# Mutational trials of a minibinder against YdeE

An aspartate on one helix, flanked by lysines and small residues, marks the binding site on YdeE, a predicted Bacillaceae transcriptional regulator with an AraC-type DNA-binding domain. The binder was a 90-residue helical miniprotein. All structures and binding outcomes below came from computational prediction, not measurement.

Target sequence: MNTEVVLKEFNCIGIKNSCAFKDYPIEIPKTFDILHNRLNELQDKVKQTAALYEPGDKPGAEIIGTYYATAVVDNTTIVPEGMARKIIPSRKYARLTHIGEMATIGKSYDKISAWIIENGYSHDRDWIIELYGDNFDPGSPDSELEIYIPVK

Starting binder: GIKEEIKRRIEKLPPEEREILERVIEKFGVEYTVEELLGILRDEKVIEALSYDEYVRLFDAVQKVMEDLGVDGFVKIRGVMIEALKKAKR

Predicted complex (target, then binder):
């Protein structure tokens, strides 16, 4: 069990995209491909990337959602043309490390969602973050990424 | 506890949603926990056992129970689960 509650801020530069929720599995990788081809436009070596999921009001496969595919940066990094800075101020998250292929991430979301309720917290309607580091390899059973779900 | 809260919320569901959720719980031996109830929406055996309309009804039942418990991230999870629905229809 590798779930904990932490305070964390995210300072990110990247590419905003909107599409139907049903298309996220297809569109998110495309957006990250664009980001990765442009990482050399950032002044410092990028060690982590992140998906930032805008909170939504409605369920449904056809409902349009918004996300950012981003590099994690500091406040001195200059924003390239066609990219945007997104700063998510420090706040409380439940954090879980997903170990496994990207395709199995739904099981980790189920686990952290249950953990939050079982431990006396509730989900907060705010940005959800997936953080990718050196150990991220989406097709590998040993791949790691961090899930951050806002809690209150 | 959480088990009792889940049971109370299931009892308040519309009859068609209550029926399908209770039937799946009984047939597949599902425990009354958040993780188990969310998991049935991805379970291939459950998906294969249901018609499209039954799966949609199950999805809506689980969503209502989870929203009442404070699972606010369910909208994003629901989007992923719609892909499972499309596979079940095929």
């Amino acid at each position: 069990m590798n779930t904990e509650v932490v305070l964390k801020e995210f300072n990110c530069i990247g590419i905003k995209n909107s599409c139907a929720f049903k298309d996220y599995p297809i569109e998110i990788p495309k957006t990250f491909d664009i980001l990765h081809n442009r990482l050399n436009e950032l002044q410092d070596k990028v060690k982590q990337t992140a998906a930032l999921y805008e909170p939504g009001d409605k369920p449904g496969a056809e409902i349009i959602g918004t996300y950012y595919a981003t590099a994690v940066v500091d406040n001195t990094t200059i924003v390239p043309e066609g990219m945007a800075r997104k700063i998510i101020p420090s706040r409380k998250y439940a954090r879980l490390t997903h170990i496994g292929e990207m395709a199995t991430i739904g099981k980790s979301y189920d686990k952290i969602s249950a953990w939050i309720i079982e431990n006396g917290y509730s989900h907060d309607r705010d940005w959800i973050i997936e953080l990718y580091g050196d150990n991220f390899d989406p097709g590998s059973p040993d791949s790691e990424l961090e899930i951050y779900i806002p809690v209150k | 506890g959480i088990k009792e809260e889940i049971k109370r919320r299931i009892e308040k569901l519309p009859p068609e949603e209550r029926e399908i959720l209770e039937r799946v719980i009984e047939k597949f031996g599902v425990e009354y926990t958040v993780e188990e109830l969310l998991g049935i929406l991805r379970d291939e055996k459950v998906i294969e056992a249901l018609s499209y309309d039954e799966y949609v009804r199950l999805f809506d039942a689980v969503q209502k129970v989870m929203e009442d418990l404070g699972v606010d991230g369910f909208v994003k999870i629901r989007g992923v689960m719609i892909e499972a629905l499309k596979k079940a229809k095929r």

Initially, binder helix 3 lay across this aspartate, target Asp110, and a binder loop met target His123. Each trial mutated the best design so far, termed the reference. All mutations were in the binder.

## Trial 1: V34M, R42L, L69I

With V34M, R42L and L69I, the binder ended up with far worse predicted binding and no reliable placement. In helix 3, Val34 had rested on target Ala114 and Ile117, while Arg42 formed a salt bridge with target Asp110. Leucine cannot pair with that charge, a plausible cause of the loss.

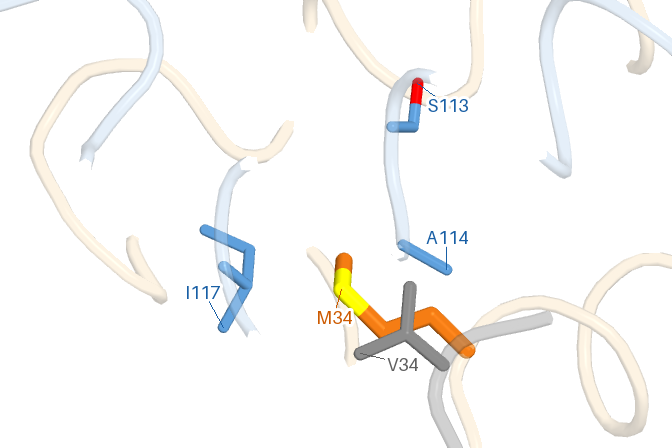
V34M overlaid on the earlier pose near target Ala114 and Ile117, with the old side chain gray, the new orange and target residues blue. Only one of the repeated predictions is pictured each time, with dashes for its possible hydrogen bonds; only those that persist from model to model count as bonds in the text.

## Trial 2: I77M, G79S, M81Q

With I77M, G79S and M81Q, the predicted grip tightened, and this variant became the reference. None of these positions had made steady contact. In helix 6, Met77 now lay against target Pro59 and Gly60, and Ser79 hydrogen-bonded to target Asp110. The loop residue Gln81 bonded to the backbone of target Phe21 and touched Tyr24. Any of these could have contributed.

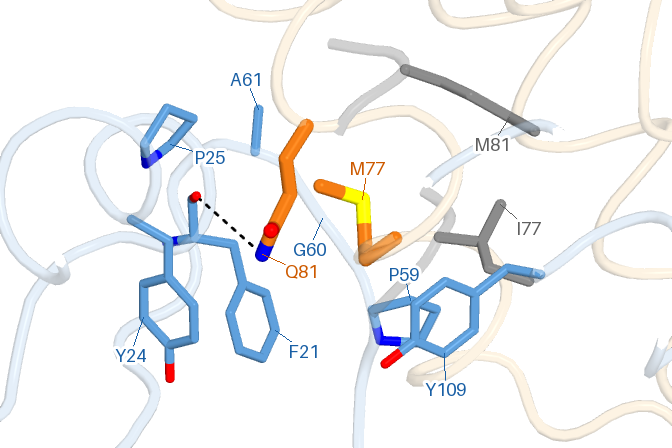
I77M and M81Q near target Phe21, Tyr24, Pro59 and Gly60.

## Trial 3: L38R, R42Y, M77Q

The L38R, R42Y, M77Q variant was expected to bind far more weakly, and its position was uncertain. Leu38 and Arg42 had both met target Asp110, and moving the positive charge one turn apparently did not preserve that arrangement. Gln77 also put a polar amide where methionine had covered target Pro59.

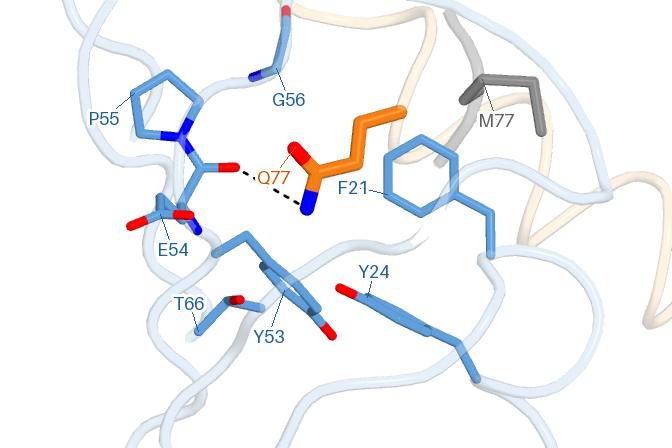
M77Q near target Phe21, Tyr24 and Pro55.

## Trial 4: L69F, G73A, S79E, L85I

L69F, G73A, S79E and L85I together read as a probable large loss of predicted affinity, without a dependable pose. Ser79 had hydrogen-bonded to target Asp110, which glutamate would likely repel. The other three positions had only grazed the target.

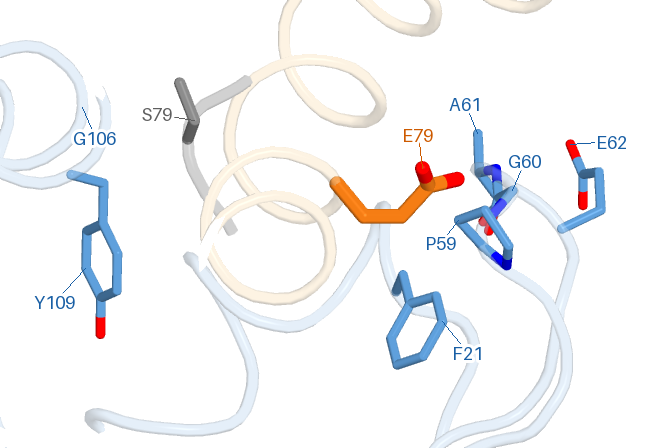
S79E overlaid on the earlier pose near target Gly106 and Tyr109.

## Trial 5: G70L, I82L, L85V

Relative to the reference, G70L, I82L and L85V greatly weakened the computed association, leaving the geometry unresolved. Gly70 had formed a main-chain hydrogen bond with target His123, and its loop may need glycine's conformational freedom. Ile82, in helix 7, had contacted target Pro25.

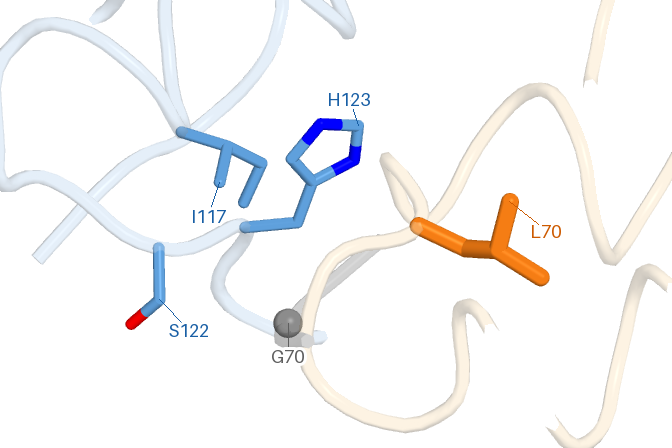
G70L overlaid on the earlier pose near target Ile117 and His123.

## Trial 6: L38F, V75A, Q81R

Comparison of L38F, V75A and Q81R with the reference gave a far worse prediction and no trustworthy complex. Val75 had sat against target His123, Ile128 and Ile149, a largely nonpolar patch that alanine would fill poorly. Larger side chains also replaced Leu38, by target Asp110, and Gln81, by target Phe21.

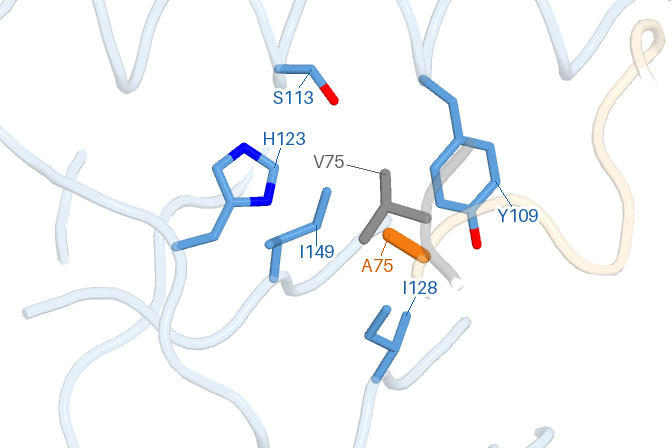
V75A near target His123, Ile128 and Ile149.

## Trial 7: R42K, E67K, G70M, Q81L

As for R42K, E67K, G70M and Q81L, modelled binding was far worse and no pose was credible. Lysine kept the charge of Arg42 but lacked its guanidinium group, which suits a carboxylate such as target Asp110. The loop glycine and the hydrogen-bonding amide of Gln81 were also removed, so the cause remained ambiguous.

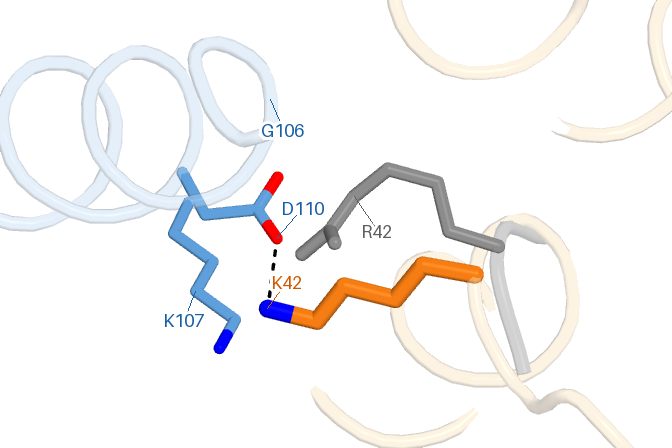
R42K near target Gly106, Lys107 and Asp110.

## Trial 8: E67W, L69Q, R78H, Q81N

The computed grip of the E67W, L69Q, R78H, Q81N variant loosened greatly, with no well-defined placement. Arg78, in helix 6, had bridged to target Glu130, hydrogen-bonded to Tyr53 and leaned on Tyr109. Histidine, shorter and mostly neutral, was probably a poor substitute. Asn81 likewise had less reach than glutamine.

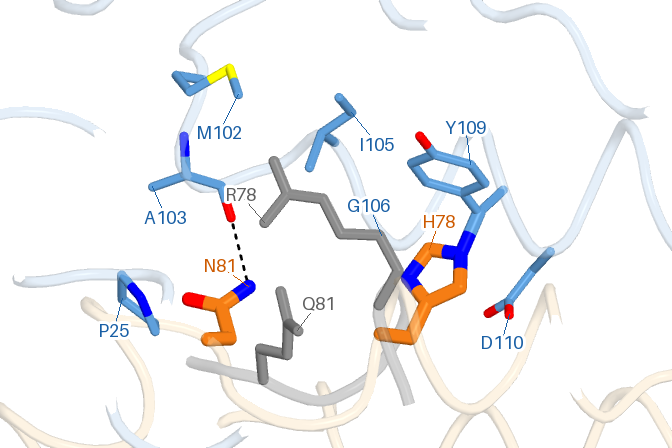
R78H and Q81N near target Ile105, Gly106 and Tyr109.

## Trial 9: E67Y, F74Y, R78H, A84F

One would expect the E67Y, F74Y, R78H, A84F variant to bind more weakly than the reference. The pose shifted. Tyr67 gained hydrogen bonds to target Asp57 and Arg125, and Tyr74 left target Tyr53 and Ile128 for Pro55 and Gly56. His78 only brushed target Glu130, and Phe84 made no steady contact. The new bonds apparently did not offset the lost salt bridge and packing.

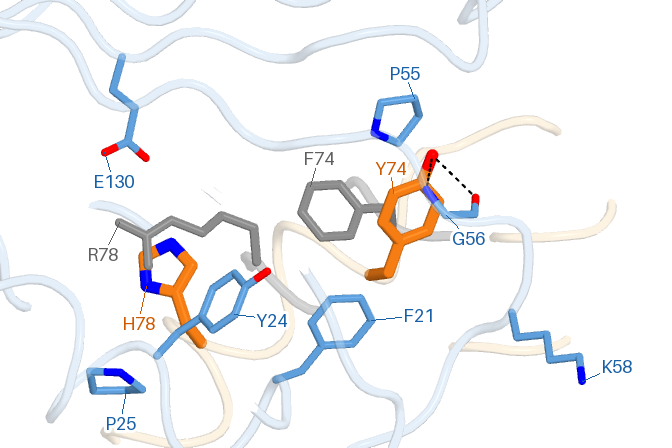
F74Y and R78H near target Phe21, Gly56 and Glu130.

## Trial 10: G70H, G73M, K76Y, Q81V

For G70H, G73M, K76Y and Q81V, the prediction indicated a loss in affinity. In a shifted pose, Tyr76 reached target Tyr109 and Asp110, but Met73 and Val81 made no lasting contact, and His70 lacked the main-chain bond to target His123. Added bulk seemingly did not compensate for lost hydrogen bonds.

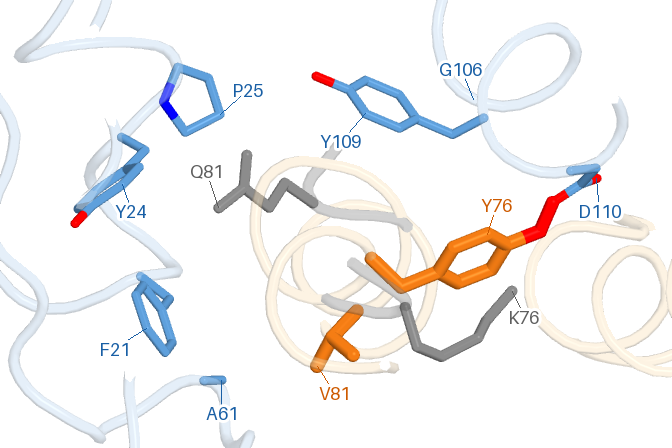
K76Y and Q81V near target Tyr24, Tyr109 and Asp110.

## Trial 11: Q63V, E67L, K76Q, K87Y

Q63V, E67L, K76Q and K87Y greatly strengthened the predicted association, and this variant became the reference. In helix 5, Val63 kept the contact with target Pro59, and Leu67, unlike glutamate, settled against target Lys58 and Pro59. Gln76 also reached that proline, while Tyr87 made no steady contact.

Binder Asp72 and Gly73 gained hydrogen bonds to the backbone of target Gly56, while Gly70 lost its bond to His123. Enclosing the nonpolar proline ring probably helped secure this target loop, although no mutation was tested alone.

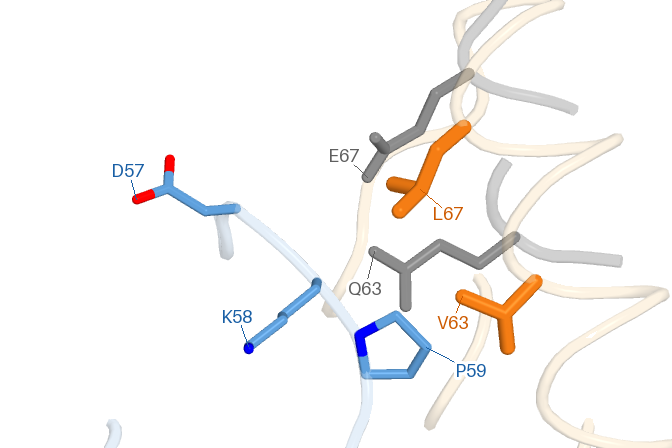
E67L and Q63V near target Asp57, Lys58 and Pro59.

## Trial 12: V34M, R42Q, S79K, L85F

Against the new reference, V34M, R42Q, S79K and L85F were computed to bind far worse. Met34 retained valine's contacts, and Phe85 stayed clear of the target. Gln42 only hydrogen-bonded to target Asp110, and Lys79 took over the salt bridge. Binder Val75, Arg78 and Gln81 each lost a contact, suggesting that the relocated bridge disturbed the surrounding fit.

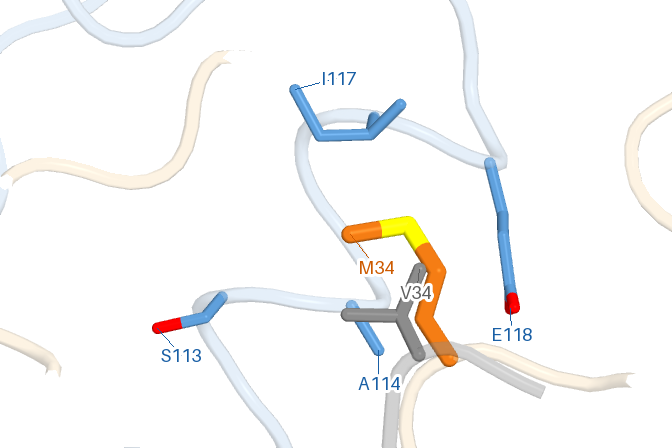
V34M near target Ala114, Ile117 and Glu118.

## Trial 13: L38F, G70A, Q76I, M77A

With L38F, G70A, Q76I and M77A, the binder ended up far worse in predicted binding and could not be reliably placed. Met77 had spanned target Phe21, Pro59 and Gly60, beyond the reach of alanine, and Gln76 had touched the same proline. Gly70 had only skimmed the target, so any cost there may have been conformational.

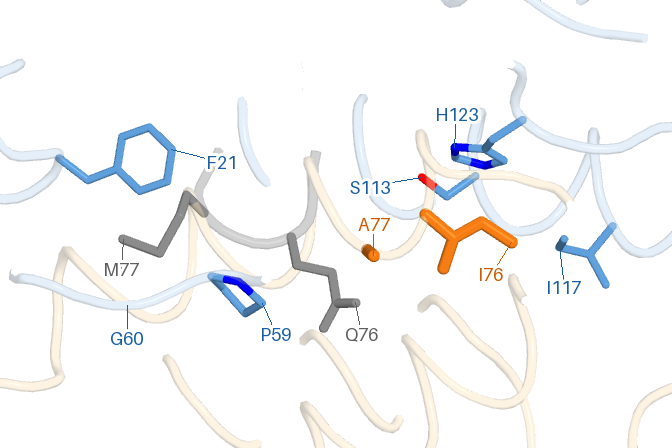
Q76I and M77A overlaid on the earlier pose near target Phe21, Pro59 and Gly60.

## Trial 14: I2Y, V63F, F74L

With I2Y, V63F and F74L, the modelled grip loosened greatly. Tyr2 gained a backbone hydrogen bond at target Ile117, and Phe63 still met Pro59. Leu74 kept target Phe21, Tyr53 and Ile128 but lost Tyr24, suggesting that this aromatic cluster preferred phenylalanine. Binder Val34, Glu35 and Leu67 also each lost a contact.

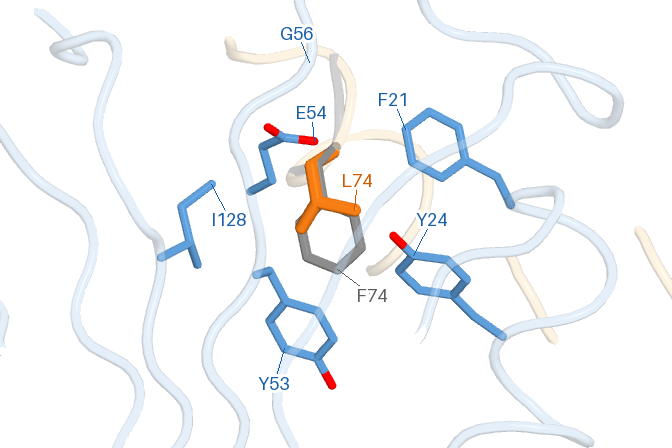
F74L near target Phe21, Tyr24, Tyr53 and Ile128.

## Trial 15: L67E, Q76I, Q81P

The L67E, Q76I, Q81P variant was expected to bind more weakly. Glu67 and Ile76 no longer met target Pro59, and the bonds to target Gly56 vanished as the binder loop regained its earlier His123 contacts. This supported a role for positions 67 and 76 in holding the target loop. Pro81 could not replace the hydrogen bonds Gln81 had made to the target backbone at Ala103 and Gly106.

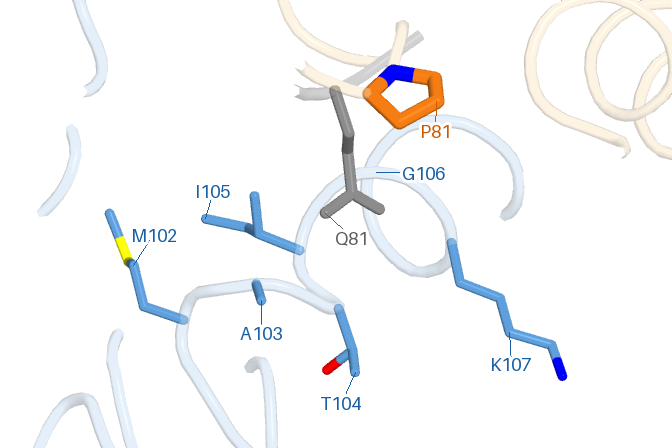
Q81P near target Ala103 and Gly106.

## Trial 16: E35M, D72L, I82N

E35M, D72L and I82N amounted to a large predicted loss in affinity, with an uncertain pose. Leucine could not reproduce the side-chain hydrogen bond from Asp72 to target Gly56. Met35 removed a negative charge beside target Lys111, and Asn82 replaced a nonpolar contact with target Pro25.

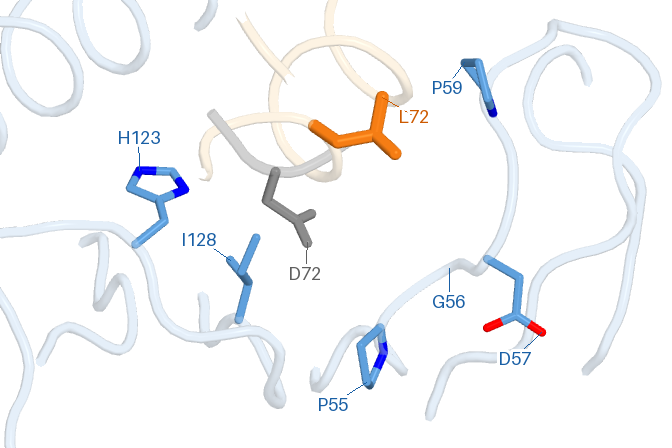
D72L near target Pro55, Gly56 and His123.

## What the predictions favored

The best design came from trial 11 and carried I77M, G79S, M81Q, Q63V, E67L, K76Q and K87Y. Its predicted binding was far better than that of the starting binder, and its interface was modelled with confidence.

Final binder: GIKEEIKRRIEKLPPEEREILERVIEKFGVEYTVEELLGILRDEKVIEALSYDEYVRLFDAVVKVMLDLGVDGFVQMRSVQIEALKYAKR

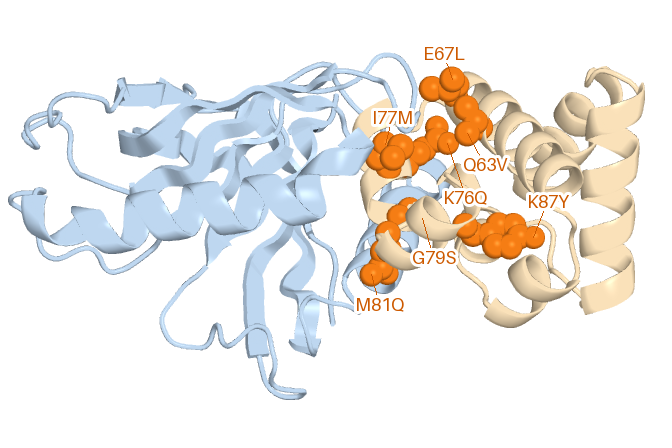
The final complex, with the target pale blue, the binder pale orange and side chains that differ from the start as orange spheres.

Because mutations were grouped, individual preferences remained inferences. The predictions favored arginines at binder positions 42 and 78, paired with target Asp110 and Glu130. They favored enclosing target Pro59 with nonpolar Phe59, Val63, Leu67 and Met77, together with Gln76. Binder Phe74 suited the aromatic cluster, and Val75 the neighboring isoleucines. Polar Asp72 and Gln81 supplied hydrogen bonds to the target backbone, and the small Ser79 supplied one to target Asp110.

The predictions disfavored variants that replaced either arginine or Gln81, added side chains at Gly70 or Gly73, shrank Phe74, Val75 or Met77, or put a charge at position 79.